# Mutational analysis of a minibinder against a DUF1893 protein

The target is a DUF1893 domain-containing protein from Facklamia languida.

Target sequence: MKGIELAKEVLVQEVAALVVVRDQEVLYVRHGGGLRPLFDLVQEVGQDLAGSVIADKLTGQAAARLYQEVGIVEVFAYTMSAKAREILDQAGIKYQTDRIVDKIMNRTQDDLCPMEKIAEGSTSNQEMMAKIQAFFDQVDLKKHKN

Starting binder sequence: MSEEERKRLLKEFLILYYEIEDALEFSPEPMSEEEEFMLAEIRKSLKELYKDISEERFEKLKALFDAFEKLVEEKKQ

Backbone model:
């Protein structure tokens, strides 16, 4: 079984947010909403993810830039944004998806998802990652005060 | 219901689950204990349906999604 097909199978089987496979072995299965499961994994493991394939629930620009940053070689996502596809193509990352959307929107559909806004406003991956970290730190601080 | 139709419906419910989970992650309000419980029950029901598709499991899943939507609607008021 190809690694990407194993990752896709586990994604459905576990109803996971993210599945990482390398050398035909499942390395990680992560759960949770938004970009947090992927971002946390990238921060925890970093470059040791290189050469892996990923099955993802949803891949936008922010996710695609993280995949590029850590050397992911193939991605599946149920839904992928047009900008994510462009980034994956330019990086030479193979991809499969069931659906391409123009943009990944927020809950009320009147603006981009917060992670996509951060990505769009960031010129480097380092800037983007720093802003995503600050966003999650702020969210976590508010939840702890309550 | 055909096997192809069952797979399509499972995928539709998976996508809906992820859309709900994502919306709650980016909500300015923390998820209530009731929302957390119901979302966990939906995920569990999806896993059961994947393992063995049946009309009973499909109906349970629909009921869970309907109950969750009502919970969210009441919160908006």
């Amino acid at each position: 079984m190809k690694g990407i097909e194993l990752a896709k199978e586990v994604l459905v089987q576990e109803v996971a947010a993210l599945v990482v496979v390398r050398d035909q072995e499942v390395l990680y299965v992560r759960h949770g909403g938004g970009l947090r499961p992927l971002f946390d994994l990238v921060q925890e493991v970093g470059q040791d993810l290189a050469g892996s394939v990923i099955a993802d629930k949803l891949t936008g620009q922010a996710a695609a830039r993280l995949y590029q940053e850590v050397g992911i070689v193939e991605v599946f996502a149920y839904t992928m944004s047009a900008k994510a596809r462009e980034i994956l193509d330019q990086a030479g990352i193979k991809y499969q998806t069931d659906r391409i959307v123009d943009k990944i929107m927020n809950r009320t559909q009147d603006d981009l998802c917060p992670m996509e806004k951060i990505a769009e406003g960031s010129t480097s991956n380092q800037e983007m990652m720093a802003k995503i970290q600050a966003f999650f730190d702020q969210v976590d601080l508010k939840k702890h005060k309550n | 219901m055909s096997e192809e139709e069952r797979k399509r419906l499972l995928k539709e419910f998976l996508i809906l689950y992820y859309e709900i989970e994502d919306a709650l992650e980016f909500s300015p309000e923390p998820m209530s204990e009731e929302e957390e419980f119901m979302l966990a029950e939906i995920r569990k029901s999806l896993k059961e349906l994947y393992k063995d598709i049946s009309e009973e499991r499909f109906e349970k899943l629909k009921a869970l999604f309907d109950a969750f939507e009502k919970l969210v609607e009441e919160k908006k008021q």

All structures and binding effects described here are computed, and would need to be confirmed by experiment.

## 1. Valine in place of Asp22

The starting binder serves as the initial reference. Its Asp22, in helix 1, forms a salt bridge with target Lys57 and a hydrogen bond to the backbone of target Gly34. With valine here, the binder is predicted to fall far short of the reference. Valine rests against target Leu58 but can make neither polar interaction, which probably explains the loss. Binder Glu25 also loses its salt bridge to target Arg36.

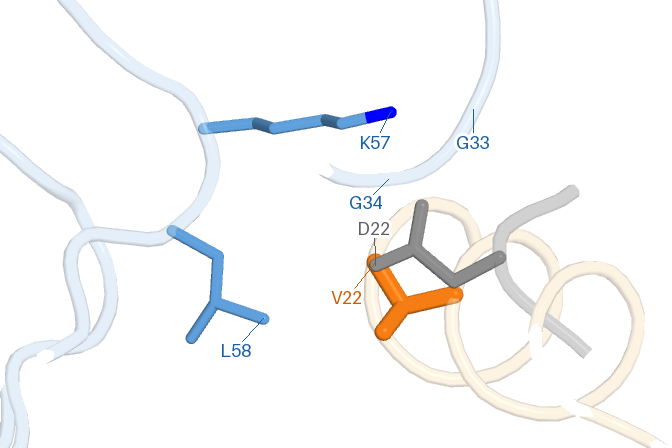
Valine in place of Asp22 near target Gly34, Lys57 and Leu58, with the old side chain gray, the new one orange and target residues blue. Dashes in these pictures mark polar contacts in a single prediction; some don't hold up in repeat predictions, and the text doesn't count them.

## 2. Tryptophan in place of Tyr17

Tyr17, in binder helix 1, lies against target Val15. The predicted outcome of introducing tryptophan is a loss of affinity. The larger ring still meets Val15, but binder Tyr18 no longer does, and binder Glu19 loses its salt bridge to target Arg99. The extra bulk may disturb the seating of the helix.

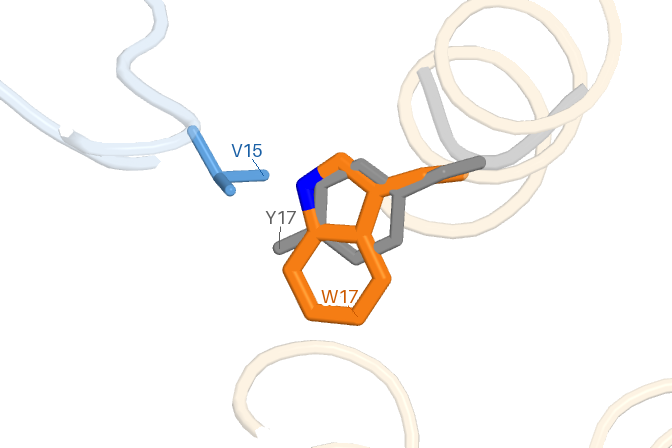
Tryptophan in place of Tyr17, beside target Val15.

## 3. Aspartate in place of Glu21

Glu21, in binder helix 1, lies across the target loop residues Gly32 and Gly33. If it becomes aspartate, the complex is expected to form less readily. Aspartate hydrogen-bonds to the Gly33 backbone but gives up the packing against both glycines. Since the charge is unchanged, the reach of glutamate appears to matter.

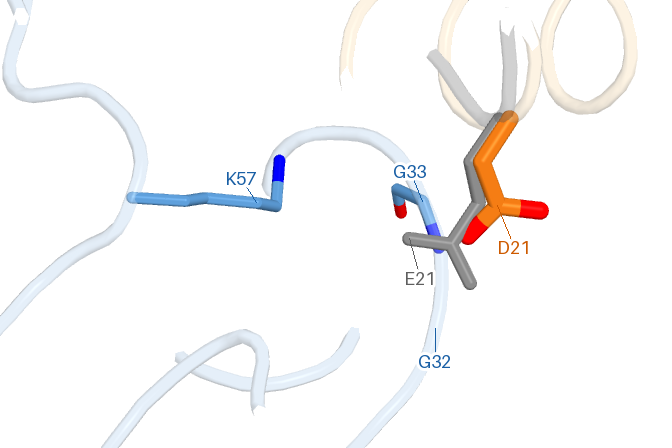
Aspartate in place of Glu21, with target Gly32, Gly33 and Lys57.

## 4. Leucine in place of Tyr18 and methionine in place of Asp22

In binder helix 1, Tyr18 contacts target Val15, Ala16, Lys57 and Tyr78 and hydrogen-bonds to the Ala16 backbone, while Asp22 engages target Gly34 and Lys57. The computed affinity of the double mutant shows a steep decline from the reference. The binder cannot be placed reliably, so its new contacts are unknown. Removing both an aromatic ring and a salt bridge around Lys57 is a plausible cause, although the two effects cannot be separated.

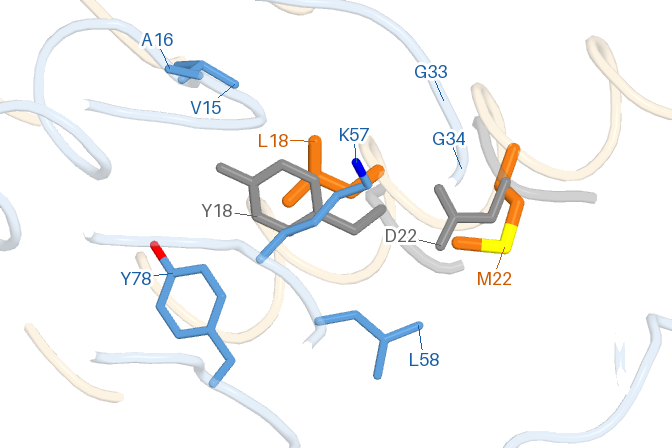
Leucine in place of Tyr18 and methionine in place of Asp22, with target Val15, Ala16, Gly34, Lys57 and Tyr78.

## 5. Tyrosine in place of Arg43

Arg43, in binder helix 2, touches target Val15 and hydrogen-bonds to target His31 and the Glu14 backbone. With tyrosine, the modelled association seems to deteriorate. Tyrosine keeps these interactions and adds packing against His31, so its own contacts do not explain the result. Losing a flexible, positive side chain near the acidic Glu14 may contribute.

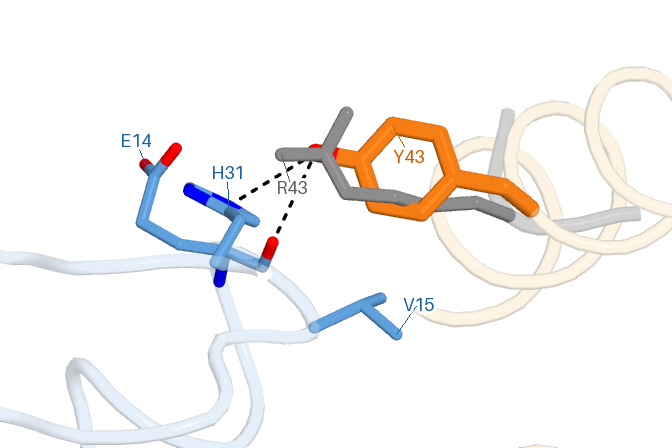
Tyrosine in place of Arg43, with target Glu14, Val15 and His31.

## 6. Arginine in place of Glu21 and glycine in place of Ala23

In binder helix 1, Glu21 covers target Gly32 and Gly33, and Ala23 meets target Arg107. With both mutations included, the binder is predicted to underperform the reference. Arginine retains only Gly32, and glycine hardly reaches Arg107. Reduced packing, the charge reversal or the tendency of glycine to destabilize helices could each be responsible.

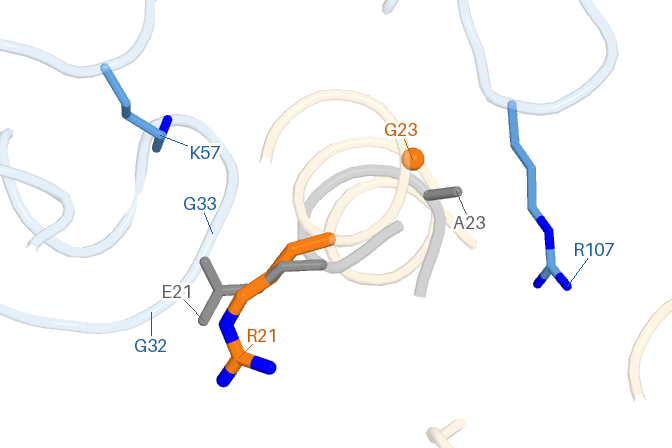
Arginine in place of Glu21 and glycine in place of Ala23, with target Gly32, Gly33 and Arg107.

## 7. Phenylalanine in place of Tyr18 and aspartate in place of Phe26

Binder Tyr18 packs around target Ala16 and hydrogen-bonds to its backbone. Phe26, further along helix 1, contacts target Gly34, Cys113, Pro114, Met115 and Phe135. The prediction for this pair is essentially no change in affinity, and the reference is retained. Phe18 preserves the ring packing without the hydrogen bond. Asp26 loses Pro114 and Phe135 but hydrogen-bonds to the backbone of target Leu35, which may compensate.

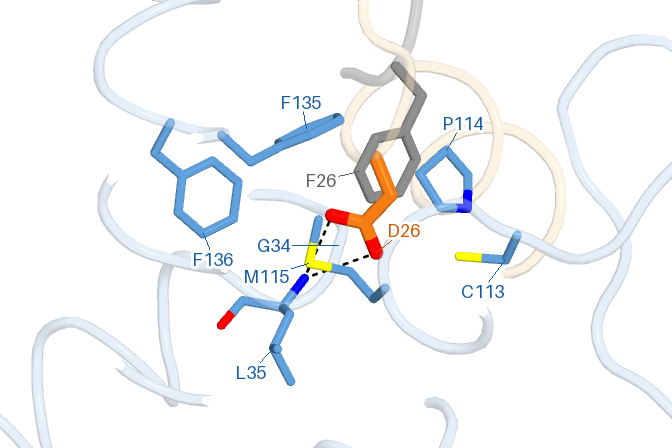
Aspartate in place of Phe26, with target Gly34, Leu35, Cys113, Pro114, Met115 and Phe135.

## 8. Aspartate in place of Lys47 and leucine in place of Tyr50

In binder helix 2, Lys47 forms a salt bridge with target Glu14 and touches Val15, while Tyr50 lies on target Val12 and Gln13. If the binder takes both mutations, the complex is expected to form far less readily. No dependable binding arrangement emerges. Aspartate would bring a negative charge toward Glu14, and leucine offers less surface than tyrosine, but neither is tested alone.

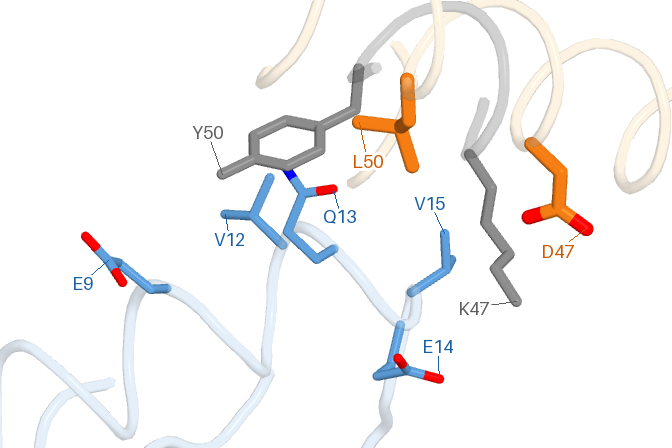
Aspartate in place of Lys47 and leucine in place of Tyr50, with target Val12, Gln13, Glu14 and Val15.

## 9. Aspartate in place of Ala23 and lysine in place of Arg43

Ala23, in binder helix 1, touches target Arg107, while Arg43, in helix 2, engages target Glu14, Val15 and His31. The computed affinity improves over the reference, and this design becomes the new reference, carrying both mutations forward. Asp23 rests against Arg107, where its charge may be favorable even without a salt bridge. Lys43 keeps Val15 and His31 but loses the hydrogen bond to Glu14. The gain cannot be assigned to either mutation alone.

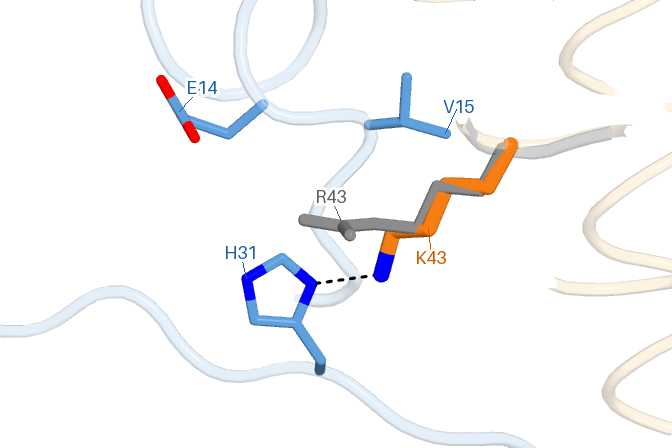
Lysine in place of Arg43, with target Glu14, Val15 and His31.

## 10. Tyrosine in place of Pro30 and isoleucine in place of Leu46

Pro30, in a binder loop, touches target Asn146, and Leu46, in helix 2, meets target Val15. With these mutations, the predicted association seems to weaken. Tyr30 adds contact with target Lys143 and Ile46 keeps Val15, so the contacts offer no explanation. The cost may be conformational, since proline stiffens loops and isoleucine suits helices less well than leucine.

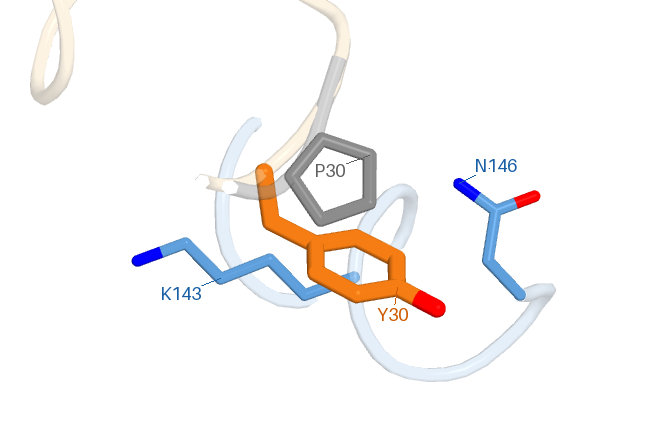
Tyrosine in place of Pro30, with target Lys143 and Asn146.

## 11. Phenylalanine in place of Tyr18 and aspartate in place of Glu25

In binder helix 1, Tyr18 hydrogen-bonds to the target Ala16 backbone, while Glu25 touches target Gly33 and forms a salt bridge with Arg36. As long as both mutations are present, the binder is expected to bind less tightly than the reference. Both polar interactions disappear, though the two residues keep their packing. Design 7 tolerates Phe18, which casts suspicion on the shorter Asp25, but the different backgrounds leave this uncertain.

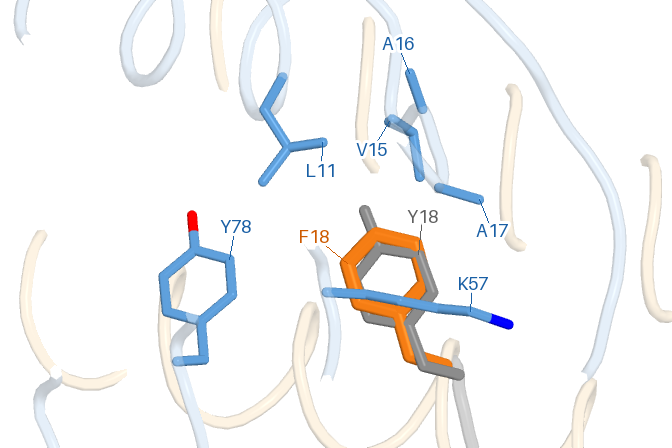
Phenylalanine in place of Tyr18, with target Val15, Ala16, Lys57 and Tyr78.

## 12. Alanine in place of Glu21

Binder Glu21 spans target Gly32 and Gly33 in the reference. The predicted outcome with alanine is a large loss of affinity. Its methyl group only grazes Gly33. Together with design 3, this suggests that the side chain must be long enough to cover the glycine loop, although design 6 hints that length alone may not suffice.

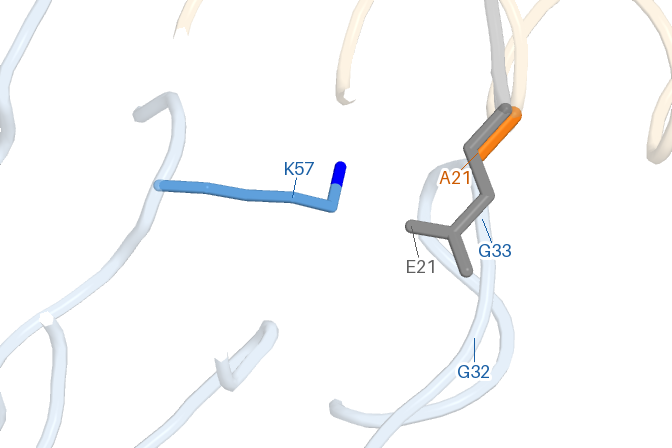
Alanine in place of Glu21, with target Gly32, Gly33 and Lys57.

## 13. Tyrosine in place of Asp23

Asp23, in binder helix 1, lies against target Arg107. If it becomes tyrosine, the complex is predicted to form about as readily, so aspartate stays. Tyr23 both packs against Arg107 and hydrogen-bonds to it. These bonds may offset the lost charge, and a negative residue does not appear essential here.

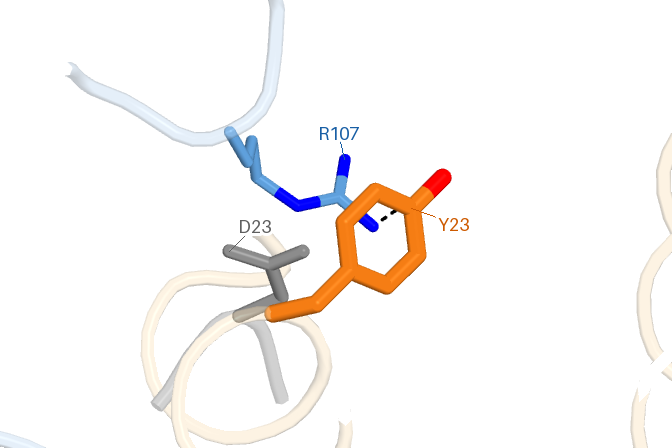
Tyrosine in place of Asp23, beside target Arg107.

## 14. Lysine in place of Leu10

Leu10, in binder helix 1, makes only marginal contact with target Val12. With lysine, the computed affinity declines from the reference. The new side chain finds no persistent partner on the target. A charged group is probably a poor neighbor for the nonpolar valine.

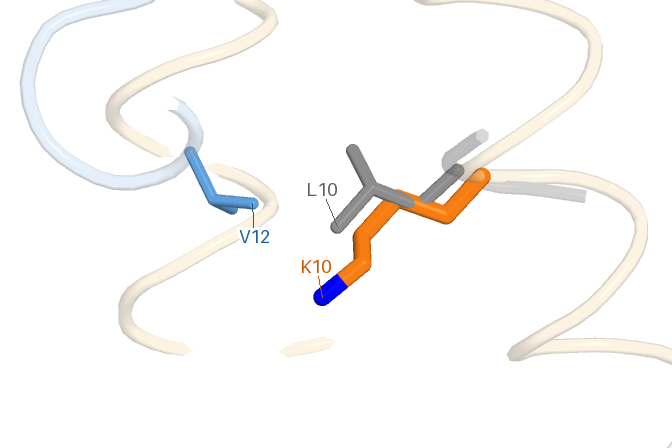
Lysine in place of Leu10, near target Val12.

## 15. Glutamine in place of Glu19

Glu19, in binder helix 1, forms a salt bridge with target Arg99 in the starting design but scarcely reaches it in the current reference. With glutamine, the modelled association seems to hold, and the mutation is not adopted. Gln19 has no lasting target contact, suggesting that the charge here contributes little.

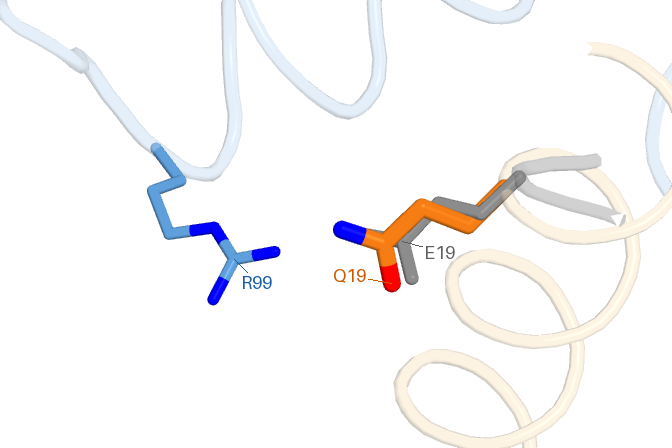
Glutamine in place of Glu19, near target Arg99.

## 16. Phenylalanine in place of Leu10

Binder Leu10 only brushes target Val12. With phenylalanine included, the binder is predicted to outbind the reference, and the mutation is kept. The ring packs against Val12, binder Leu14 gains contact with target Tyr78, and binder Tyr50 gains a hydrogen bond to target Glu9. A larger nonpolar side chain probably fills space that leucine leaves open, consistent with the decline seen for lysine.

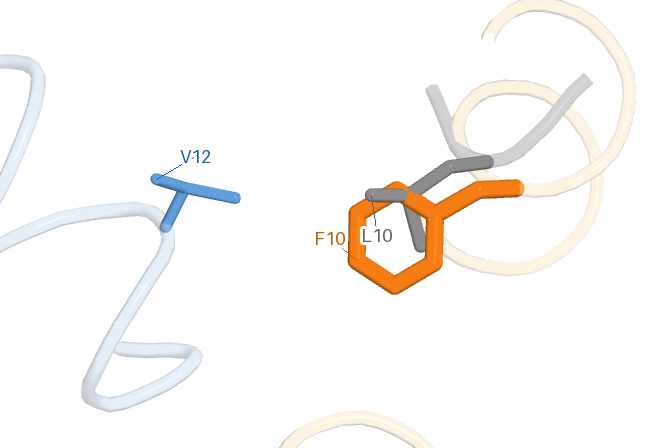
Phenylalanine in place of Leu10, beside target Val12.

## The resulting design

Design 16 is the best overall and is predicted to bind far better than the starting binder, with a confidently modelled interface. It carries phenylalanine in place of Leu10, aspartate in place of Ala23 and lysine in place of Arg43.

Final binder sequence: MSEEERKRLFKEFLILYYEIEDDLEFSPEPMSEEEEFMLAEIKKSLKELYKDISEERFEKLKALFDAFEKLVEEKKQ

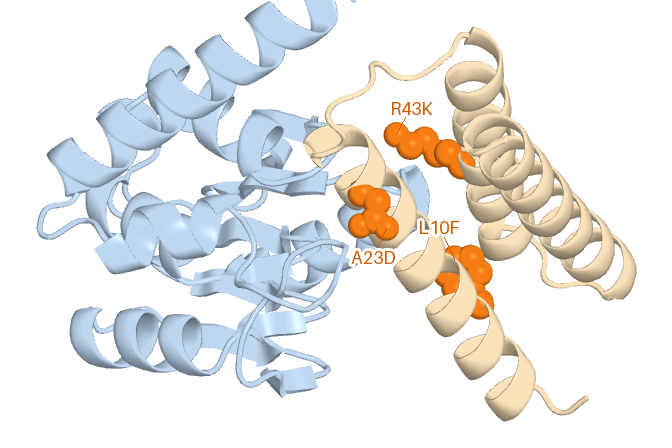
The final complex, with the target pale blue, the binder pale orange and the side chains that differ from the start as orange spheres.

## What the target asks of a binder

The predictions favor nonpolar and aromatic cover of the target surface around Val12, Val15 and Tyr78, supplied by binder Phe10, Leu14, Tyr17, Tyr18, Leu46 and Tyr50. Along the target's glycine loop and the nearby Lys57 and Arg36, they favor acidic side chains of the appropriate length: binder Glu21, Asp22 and, less certainly, Glu25. Near target Glu14 and His31, they favor flexible basic residues at binder positions 43 and 47, although the evidence comes largely from paired mutations.

There is more latitude at binder position 19, which accepts glutamine, and at position 23, which accepts aspartate or tyrosine. Binder Phe26 covers the target patch around Met115, yet aspartate is tolerated there alongside Phe18.

The predictions argue against shortening binder Glu21, making position 22 hydrophobic, or placing lysine at 10, tryptophan at 17 or tyrosine at 43. Combining aspartate at 47 with leucine at 50 is also strongly disfavored.